# Designing a minibinder against shikimate kinase

The target is shikimate kinase from Desulfonatronospira.

Target sequence: MSGFRNKKGNIYLIGPRASGKTTLAEDIAGRTGLKAVDADKALQEEQGQSIQEIVSGQGWEYFRDLESKFLQRTAGSGPMVVATGGGVVLGSANRELLKDFRHLTVYLQAEADLICSRLAEDPKPGQRPALSDLDFREEIRATLEKRQKLYMECADIVLAADQPLELLAEEVYRVYVDKKQEGQ

Starting binder sequence: MTKEELIKIVKFNFENLPSGKFEETVRELAKLLTLEEYEELVKRFWKQIKESPDGGIGFLFPLYQLRKAVKEYAKENGIDDSEYDEIFKKYR

Here is the predicted structure of the unmutated complex.
């Protein structure tokens, strides 16, 4: 009966910044015909402010509320592929939404070395790598360790972010198709 | 760009900059900052990181870029950089 009034579920990509969520969402969107949404970008466009401006002016609690409301809207608007913000899993209501059986939640697991190297490479053209500081790498590692349990709690599947994009997208597509057939 | 415009970019717009512009911005700012202005920025970034429930990864990058830029400027100009290191650790 759950499928009677519910739309087919979304694909949610969770994981740390620079794990490749937006790029993967776009590839999956091309394979599935779904639209891809970058949640942080969409929020900033809606607010007319950067996340840094929002947090500086109104605080983290305010930003987390905007983030949670946005996530809820995606659940009602689907089906789509959503690249979520790296901290979306901090909200308990968000974790319950991500665990909803209608959705496919994919954790892109990335080690600190990968994140550091991707930030140094900056996907925008013309940027030289800027940062290889040991202190920076250790701060990222510590943060990743704190969050891993929350990502794992929400994930239906876990994929290593250092794999080729094609393999990641193929696996998500395969699981999505299987899940869609089971829920029909 | 004026010092004030550079400071605004470093504080609020670093994630939305086009390719390489942030590194260029902090290098330009490093030439213009007093030690006291550097301290204000470092203190602000550490406060934002501490207040962030996700550990502040998004604020760590601009903070460490700013640190790198001021230390490079000091080295190029024969300025002792020990006070930059002291300030950086003070608010951590």
């Amino acid at each position: 009966m759950s499928g009677f009034r519910n739309k087919k579920g979304n694909i949610y990509l969770i994981g740390p910044r620079a794990s490749g969520k937006t790029t993967l969402a776009e590839d999956i969107a091309g394979r599935t015909g779904l639209k891809a949404v970058d949640a942080d970008k969409a929020l900033q466009e809606e607010q007319g402010q950067s996340i840094q401006e929002i947090v500086s002016g109104q605080g983290w609690e305010y930003f987390r509320d905007l983030e949670s409301k946005f996530l809820q809207r995606t659940a009602g608007s689907g089906p789509m592929v959503v690249a979520t913000g790296g901290g979306v899993v901090l909200g308990s209501a968000n974790r319950e939404l991500l665990k909803d059986f209608r959705h496919l939640t994919v954790y892109l697991q990335a080690e600190a070395d990968l994140i550091c190297s991707r930030l140094a490479e900056d996907p925008k053209p013309g940027q030289r790598p800027a940062l290889s500081d040991l202190d920076f790498r250790e701060e990222i590692r510590a943060t990743l360790e704190k969050r891993q349990k929350l990502y794992m709690e929400c994930a239906d599947i876990v994929l290593a972010a250092d794999q080729p994009l094609e393999l990641l997208a193929e696996e998500v597509y395969r699981v999505y198709v299987d899940k869609k057939q089971e829920g029909q | 760009m004026t010092k004030e415009e550079l400071i605004k970019i470093v504080k609020f717009n670093f994630e939305n900059l086009p390719s390489g512009k942030f590194e260029e911005t902090v290098r330009e700012l490093a030439k213009l900052l007093t030690l006291e202005e550097y301290e204000e920025l470092v203190k602000r970034f550490w406060k934002q990181i501490k207040e962030s429930p996700d550990g502040g990864i998004g604020f760590l990058f601009p903070l460490y870029q700013l640190r790198k830029a001021v230390k490079e400027y000091a080295k190029e100009n024969g300025i002792d950089d020990s006070e930059y290191d002291e300030i950086f650790k003070k608010y951590r």

All structures and binding outcomes here are computed, not measured.

## The surface around target Gln52 and Trp60

What happens when Glu15→Leu removes a charge from a binder loop?

Result: a predicted gain, and this design becomes the parent for further edits. Glu15 makes a salt bridge with target Arg17 and a hydrogen bond to target Gln52. Leucine gives up both but still rests against both residues, suggesting that nonpolar contact is worth more here than polar bonds that compete with water.

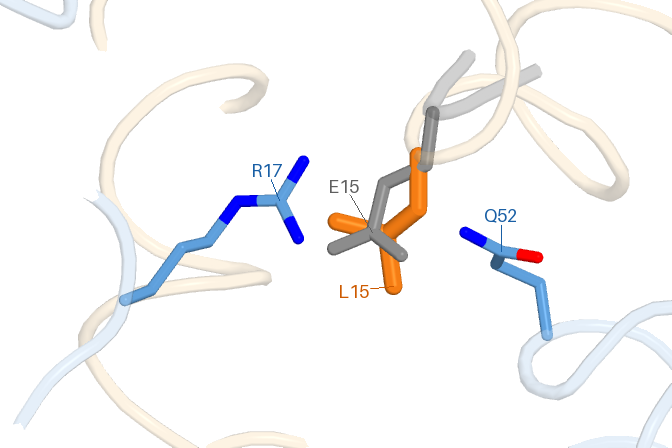
Glu15→Leu beside target Arg17 and Gln52, with the old side chain gray, the new one orange and target residues blue. Only one of the repeated predictions is pictured each time, with dashes for its possible hydrogen bonds; only those that persist from model to model count as bonds in the text.

How does Arg44→Tyr, in the binder's third helix, fare?

Result: the design is expected to be a weaker binder, so the parent stays. Arginine hydrogen-bonds to target Ser56, whereas tyrosine only grazes target Gln52 and Ser56. Binder Gln48 also loses its bond to that serine, which may compound the cost.

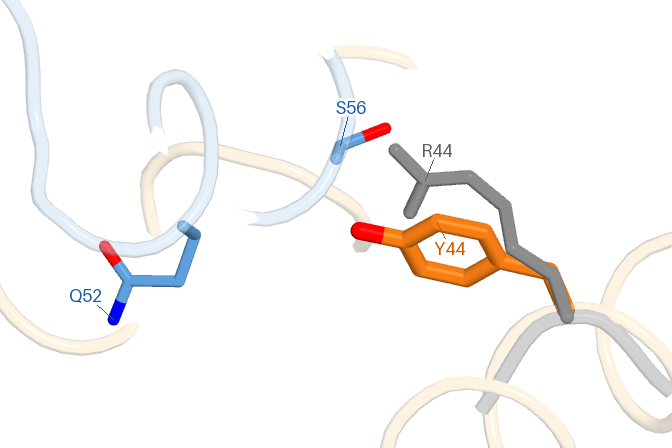
Arg44→Tyr near target Gln52 and Ser56.

One turn along that helix, what does Gln48→Arg do?

Result: a large predicted loss, and Gln48 is kept. Glutamine hydrogen-bonds to target Ser56 and has a backbone hydrogen bond with target Trp60. The arginine complex cannot be modelled reliably, so a poor fit of the longer, charged side chain is only a guess.

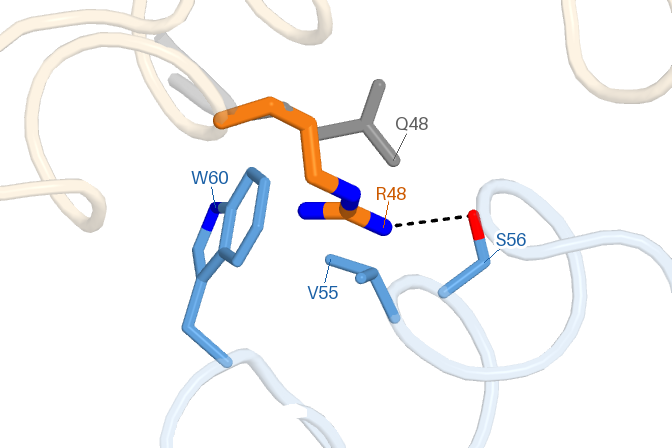
Gln48→Arg with target Val55, Ser56 and Trp60.

What about Ser52→Phe, in the following loop?

Result: a predicted loss, so serine stays. Both side chains lie against target Trp60, but binder Gln48 loses its bond to target Ser56, and binder Tyr64 its packing against target Glu139. The added bulk may shift how the binder sits.

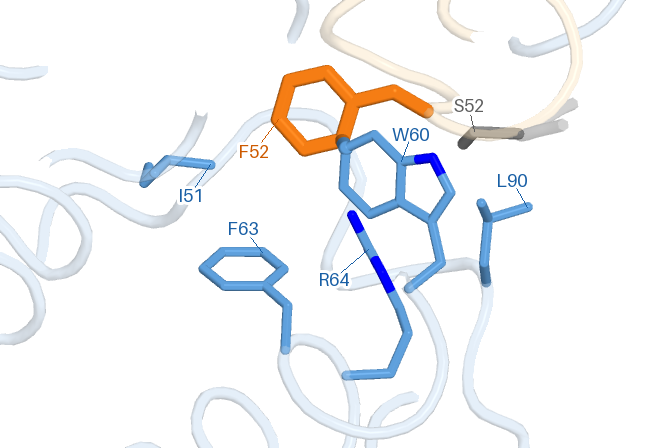
Ser52→Phe among target residues including Trp60, Arg64 and Leu90.

## The binder's helices and adjoining loops

Does Glu72→Asp, in the fourth helix, make a difference?

Result: predicted binding is about the same, and the parent stands. Neither acid holds a steady contact with the target. Binder Phe61 picks up a contact with target Ala120, without evident benefit.

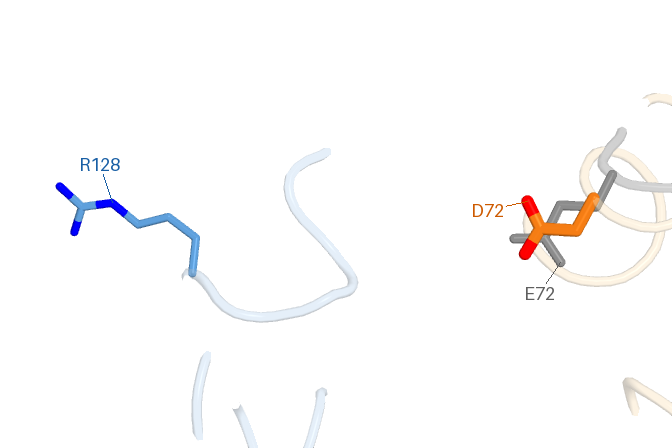
Glu72→Asp with target Arg128.

What follows from Phe12→Leu, in the first helix?

Result: this design is expected to be a weaker binder and is set aside. Leucine keeps the backbone hydrogen bond to target Ser50 and the contact with target Glu53, but loses target Ser56. The ring's greater reach probably matters.

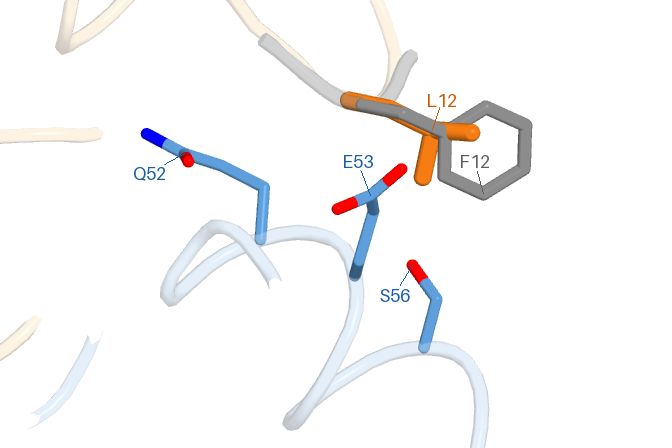
Phe12→Leu beside target Gln52, Glu53 and Ser56.

How do Glu23→Gln, in the second helix, and Gly56→Asp, in the loop before the fourth, fare together?

Result: a predicted gain, and both edits enter the parent. Position 23 trades a glancing contact with target Arg128 for equally light ones along target Leu119 to Pro123. Gly56 merely brushes target Arg147, while aspartate lies against target Trp60 and forms a salt bridge with target Arg64.

Elsewhere, binder Ser19 and Gly55 gain hydrogen bonds to target Leu119 and Arg147, respectively, while binder Asp54 loses its salt bridge to that arginine. An acid plausibly suits this basic patch, but neither edit can be credited alone.

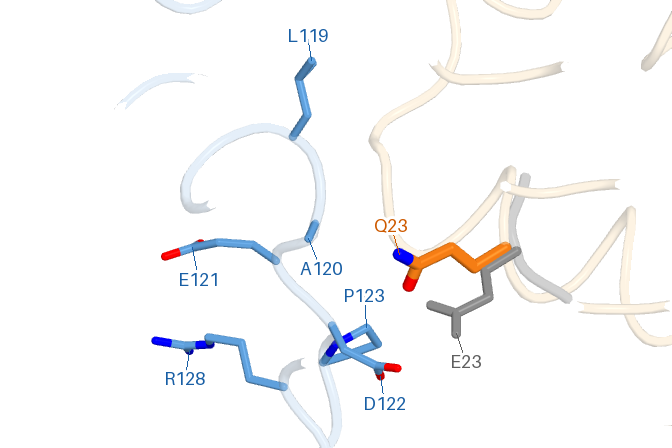
Glu23→Gln near target Leu119 to Pro123 and Arg128.

What if Leu15→Arg and Ser19→Lys add positive charge to a loop and the second helix?

Result: the pair brings a predicted loss and is dropped. Leu15 nestles against target Arg17, Ile51 and Gln52. Arginine pairs with target Asp40 but brings its charge close to target Arg17. Lys19 touches target Glu121, giving up serine's hydrogen bond to the backbone of target Leu119. Repulsion, the missing bond or both could be responsible.

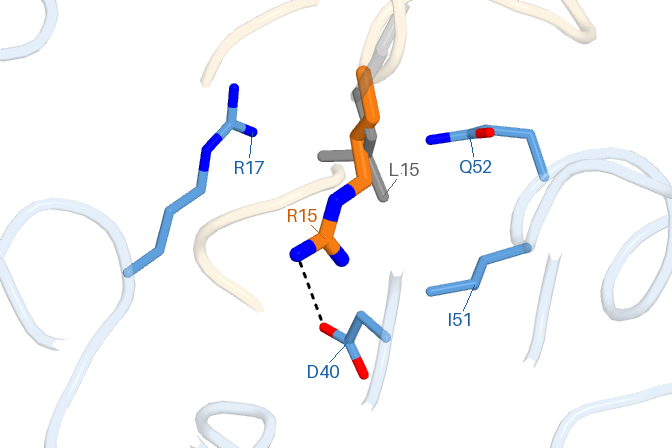
Leu15→Arg among target Arg17, Asp40, Ile51 and Gln52.

Back in the fourth helix, what does Tyr64→Asn do?

Result: the design is expected to be a much weaker binder, so tyrosine remains. Tyr64 lies across target Asp135, Phe136 and Glu139, hydrogen-bonding to the last. Asparagine is probably too small to do the same, though no dependable bound structure emerges to show its contacts.

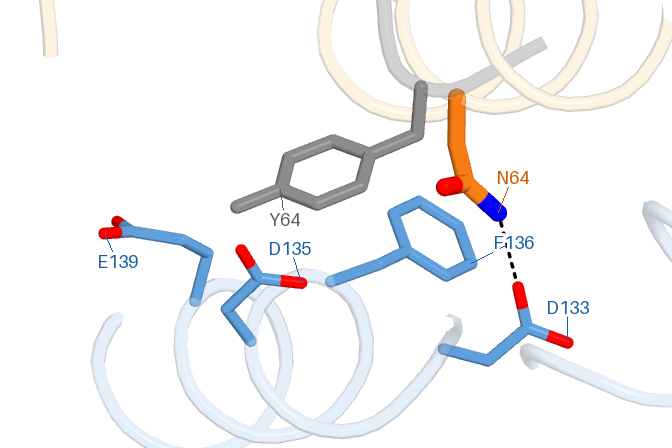
Tyr64→Asn with target Asp133, Asp135, Phe136 and Glu139.

## The turn into the binder's fourth helix

What comes of pairing Glu51→Asp, at the end of the third helix, with the loop edit Asp56→Leu?

Result: a predicted loss, and neither edit is kept. Either acid at position 51 only skims target Trp60. Leu56 abandons aspartate's contact with that ring and its salt bridge to target Arg64, just grazing target Thr143 and Arg147. Position 56 seems the likelier cause, although this design does not isolate it.

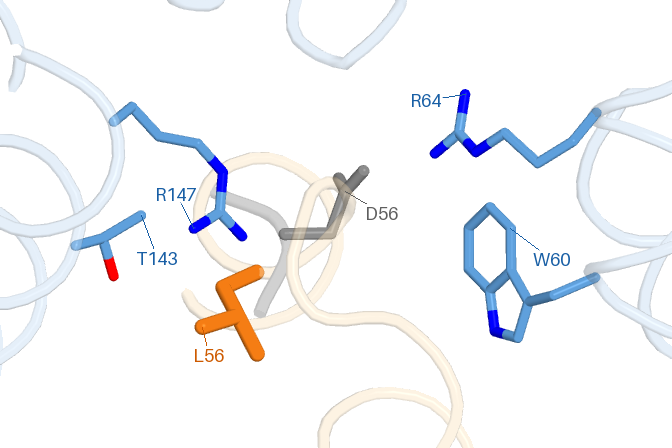
Asp56→Leu with target Trp60, Arg64, Thr143 and Arg147.

And Ser52→Tyr with Asp54→Gln, both in that loop?

Result: this design is expected to be a weaker binder, leaving the parent unchanged. Tyr52 meets target Trp60, as serine does. Gln54 keeps target Leu90 but loses aspartate's contact with target Lys146, which instead gains a backbone hydrogen bond with binder Pro53. The outcome echoes Ser52→Phe, though removing an acid near a lysine may also contribute.

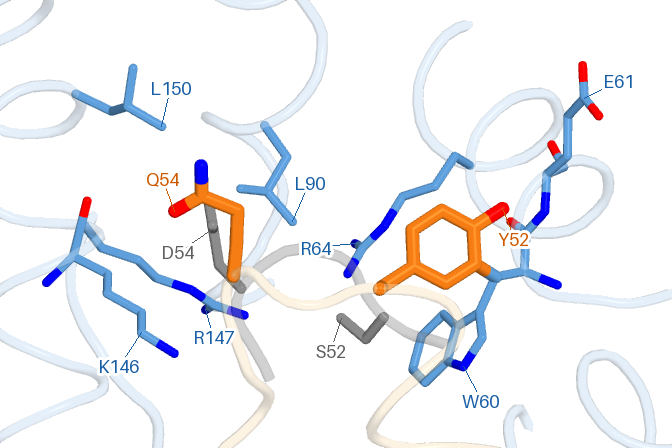
Ser52→Tyr and Asp54→Gln near target Trp60, Leu90 and Lys146.

What does Pro62→Gly do inside the fourth helix?

Result: the design is expected to be a stronger binder and becomes the parent. Neither residue steadily touches the target. Binder Ile57 exchanges target Leu144 for target Arg17, and binder Asp56 loses its salt bridge to target Arg64. These contacts do not explain the outcome; perhaps removing proline lets the helix settle differently.

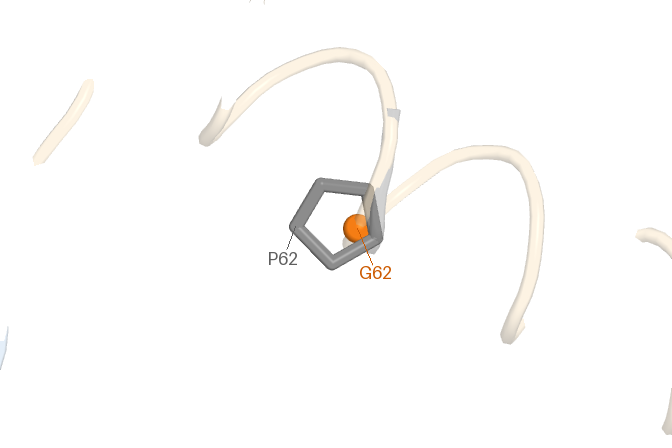
Pro62→Gly, with no target residue near enough to draw.

## The binder's loops and the face of its fourth helix

How does the loop edit Asn13→Asp fare?

Result: no appreciable predicted change, so asparagine stays. Both residues only brush target Ser50 and Gln52, which probably leaves the new charge little to act on.

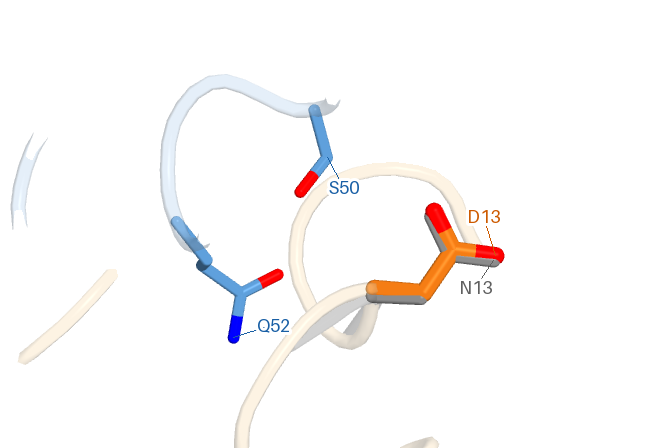
Asn13→Asp beside target Ser50 and Gln52.

What happens with Asp56→Tyr, in the loop before the fourth helix?

Result: a predicted loss, and aspartate is retained. Both residues touch target Trp60, but binder Phe59 loses target Val55. Binder Leu15 trades its packing against target Arg17 for backbone hydrogen bonds to target Arg17 and Gln52. Since the parent's Asp56 already lacks its salt bridge, size or general charge attraction may be what favors it.

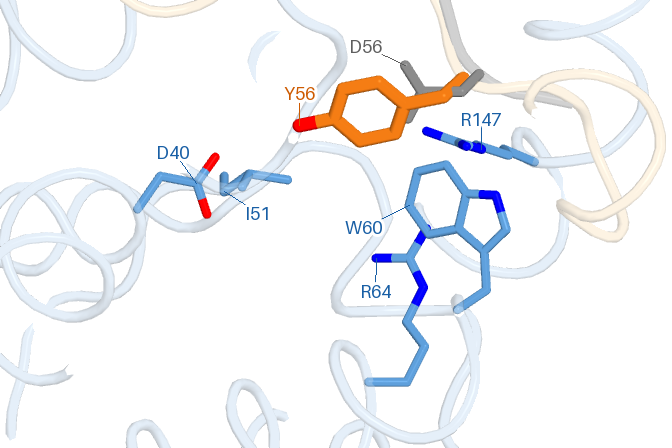
Asp56→Tyr near target Trp60, Arg64 and Arg147.

Does trimming another loop's side chain with Leu33→Ala matter?

Result: the prediction is essentially level, and the parent stands. Neither leucine nor alanine makes a lasting contact with the target.

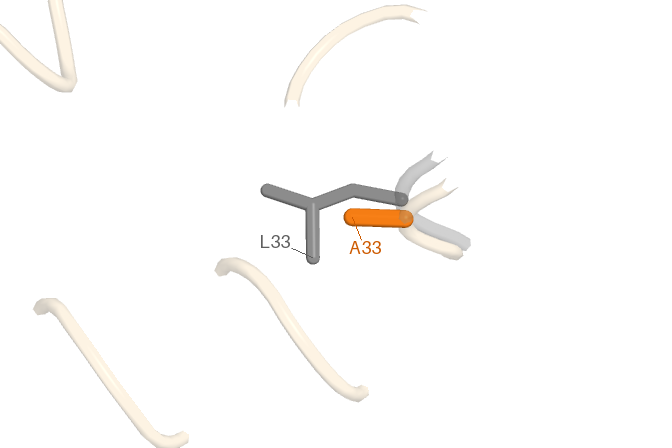
Leu33→Ala, with no target residue within drawing distance.

What does the loop edit Leu15→Glu do in the present parent?

Result: the design is expected to be a weaker binder, so leucine stays. Glutamate keeps the contacts with target Arg17 and Gln52 and hydrogen-bonds to the latter, while binder Gln48 loses its bond to target Ser56. As in the first design, the site appears to prefer a nonpolar side chain.

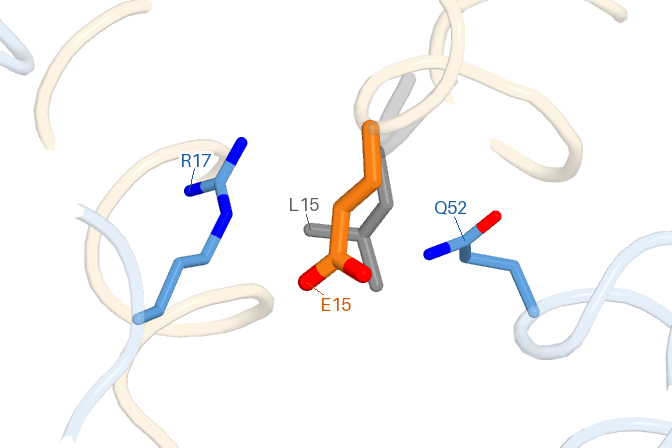
Leu15→Glu beside target Arg17 and Gln52.

What about Phe61→Ser with Tyr64→Leu, both in the fourth helix?

Result: a large predicted loss, and both edits are discarded. Ser61 keeps target Leu119 but loses target Phe136. Leu64 keeps that phenylalanine but loses target Asp135 and Glu139, including the hydrogen bond. New hydrogen bonds from binder Leu15, Ser19 and Gln23 do not compensate. Aromatic coverage seems important, though the two edits' shares are unknown.

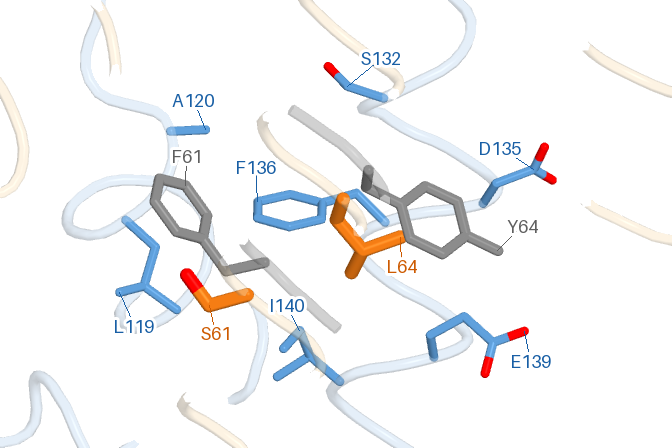
Phe61→Ser and Tyr64→Leu near target Leu119, Asp135, Phe136 and Glu139.

## The whole interface

The best design carries Glu15→Leu, Glu23→Gln, Gly56→Asp and Pro62→Gly. It is expected to be a much stronger binder than the starting design, and its interface is predicted with confidence.

Final binder sequence: MTKEELIKIVKFNFLNLPSGKFQETVRELAKLLTLEEYEELVKRFWKQIKESPDGDIGFLFGLYQLRKAVKEYAKENGIDDSEYDEIFKKYR

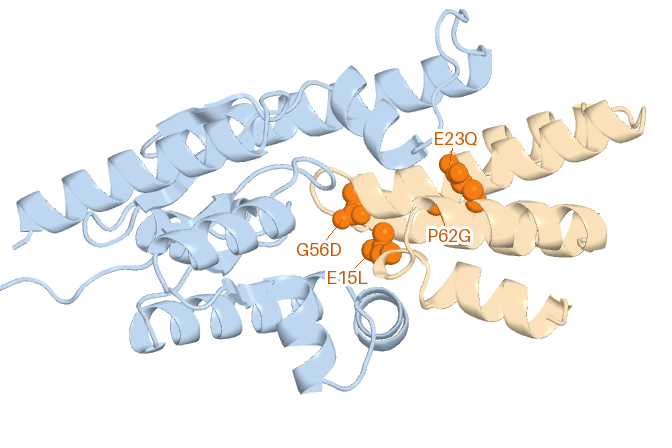
The final complex, with the target pale blue, the binder pale orange and side chains that differ from the start as orange spheres.

So what does this target want? The predictions favor aromatic rings at binder positions 61 and 64 against target Phe136, with Tyr64 also bonding to target Glu139. Around target Ser56, they favor the ring of binder Phe12 and hydrogen bonds from binder Arg44 and Gln48. At binder position 15, they prefer nonpolar leucine, even beside target Arg17.

Near target Trp60, they favor compact polar residues, binder Ser52 and Asp56, although the latter's predicted gain comes jointly with Gln23. They also prefer glycine to proline at binder position 62, which makes no steady target contact.

The edits to avoid, by these predictions, are those that put bulky residues at binder positions 52 or 56, charge at 15, tyrosine at 44 or arginine at 48, or that shrink the aromatic side chains at 12, 61 and 64.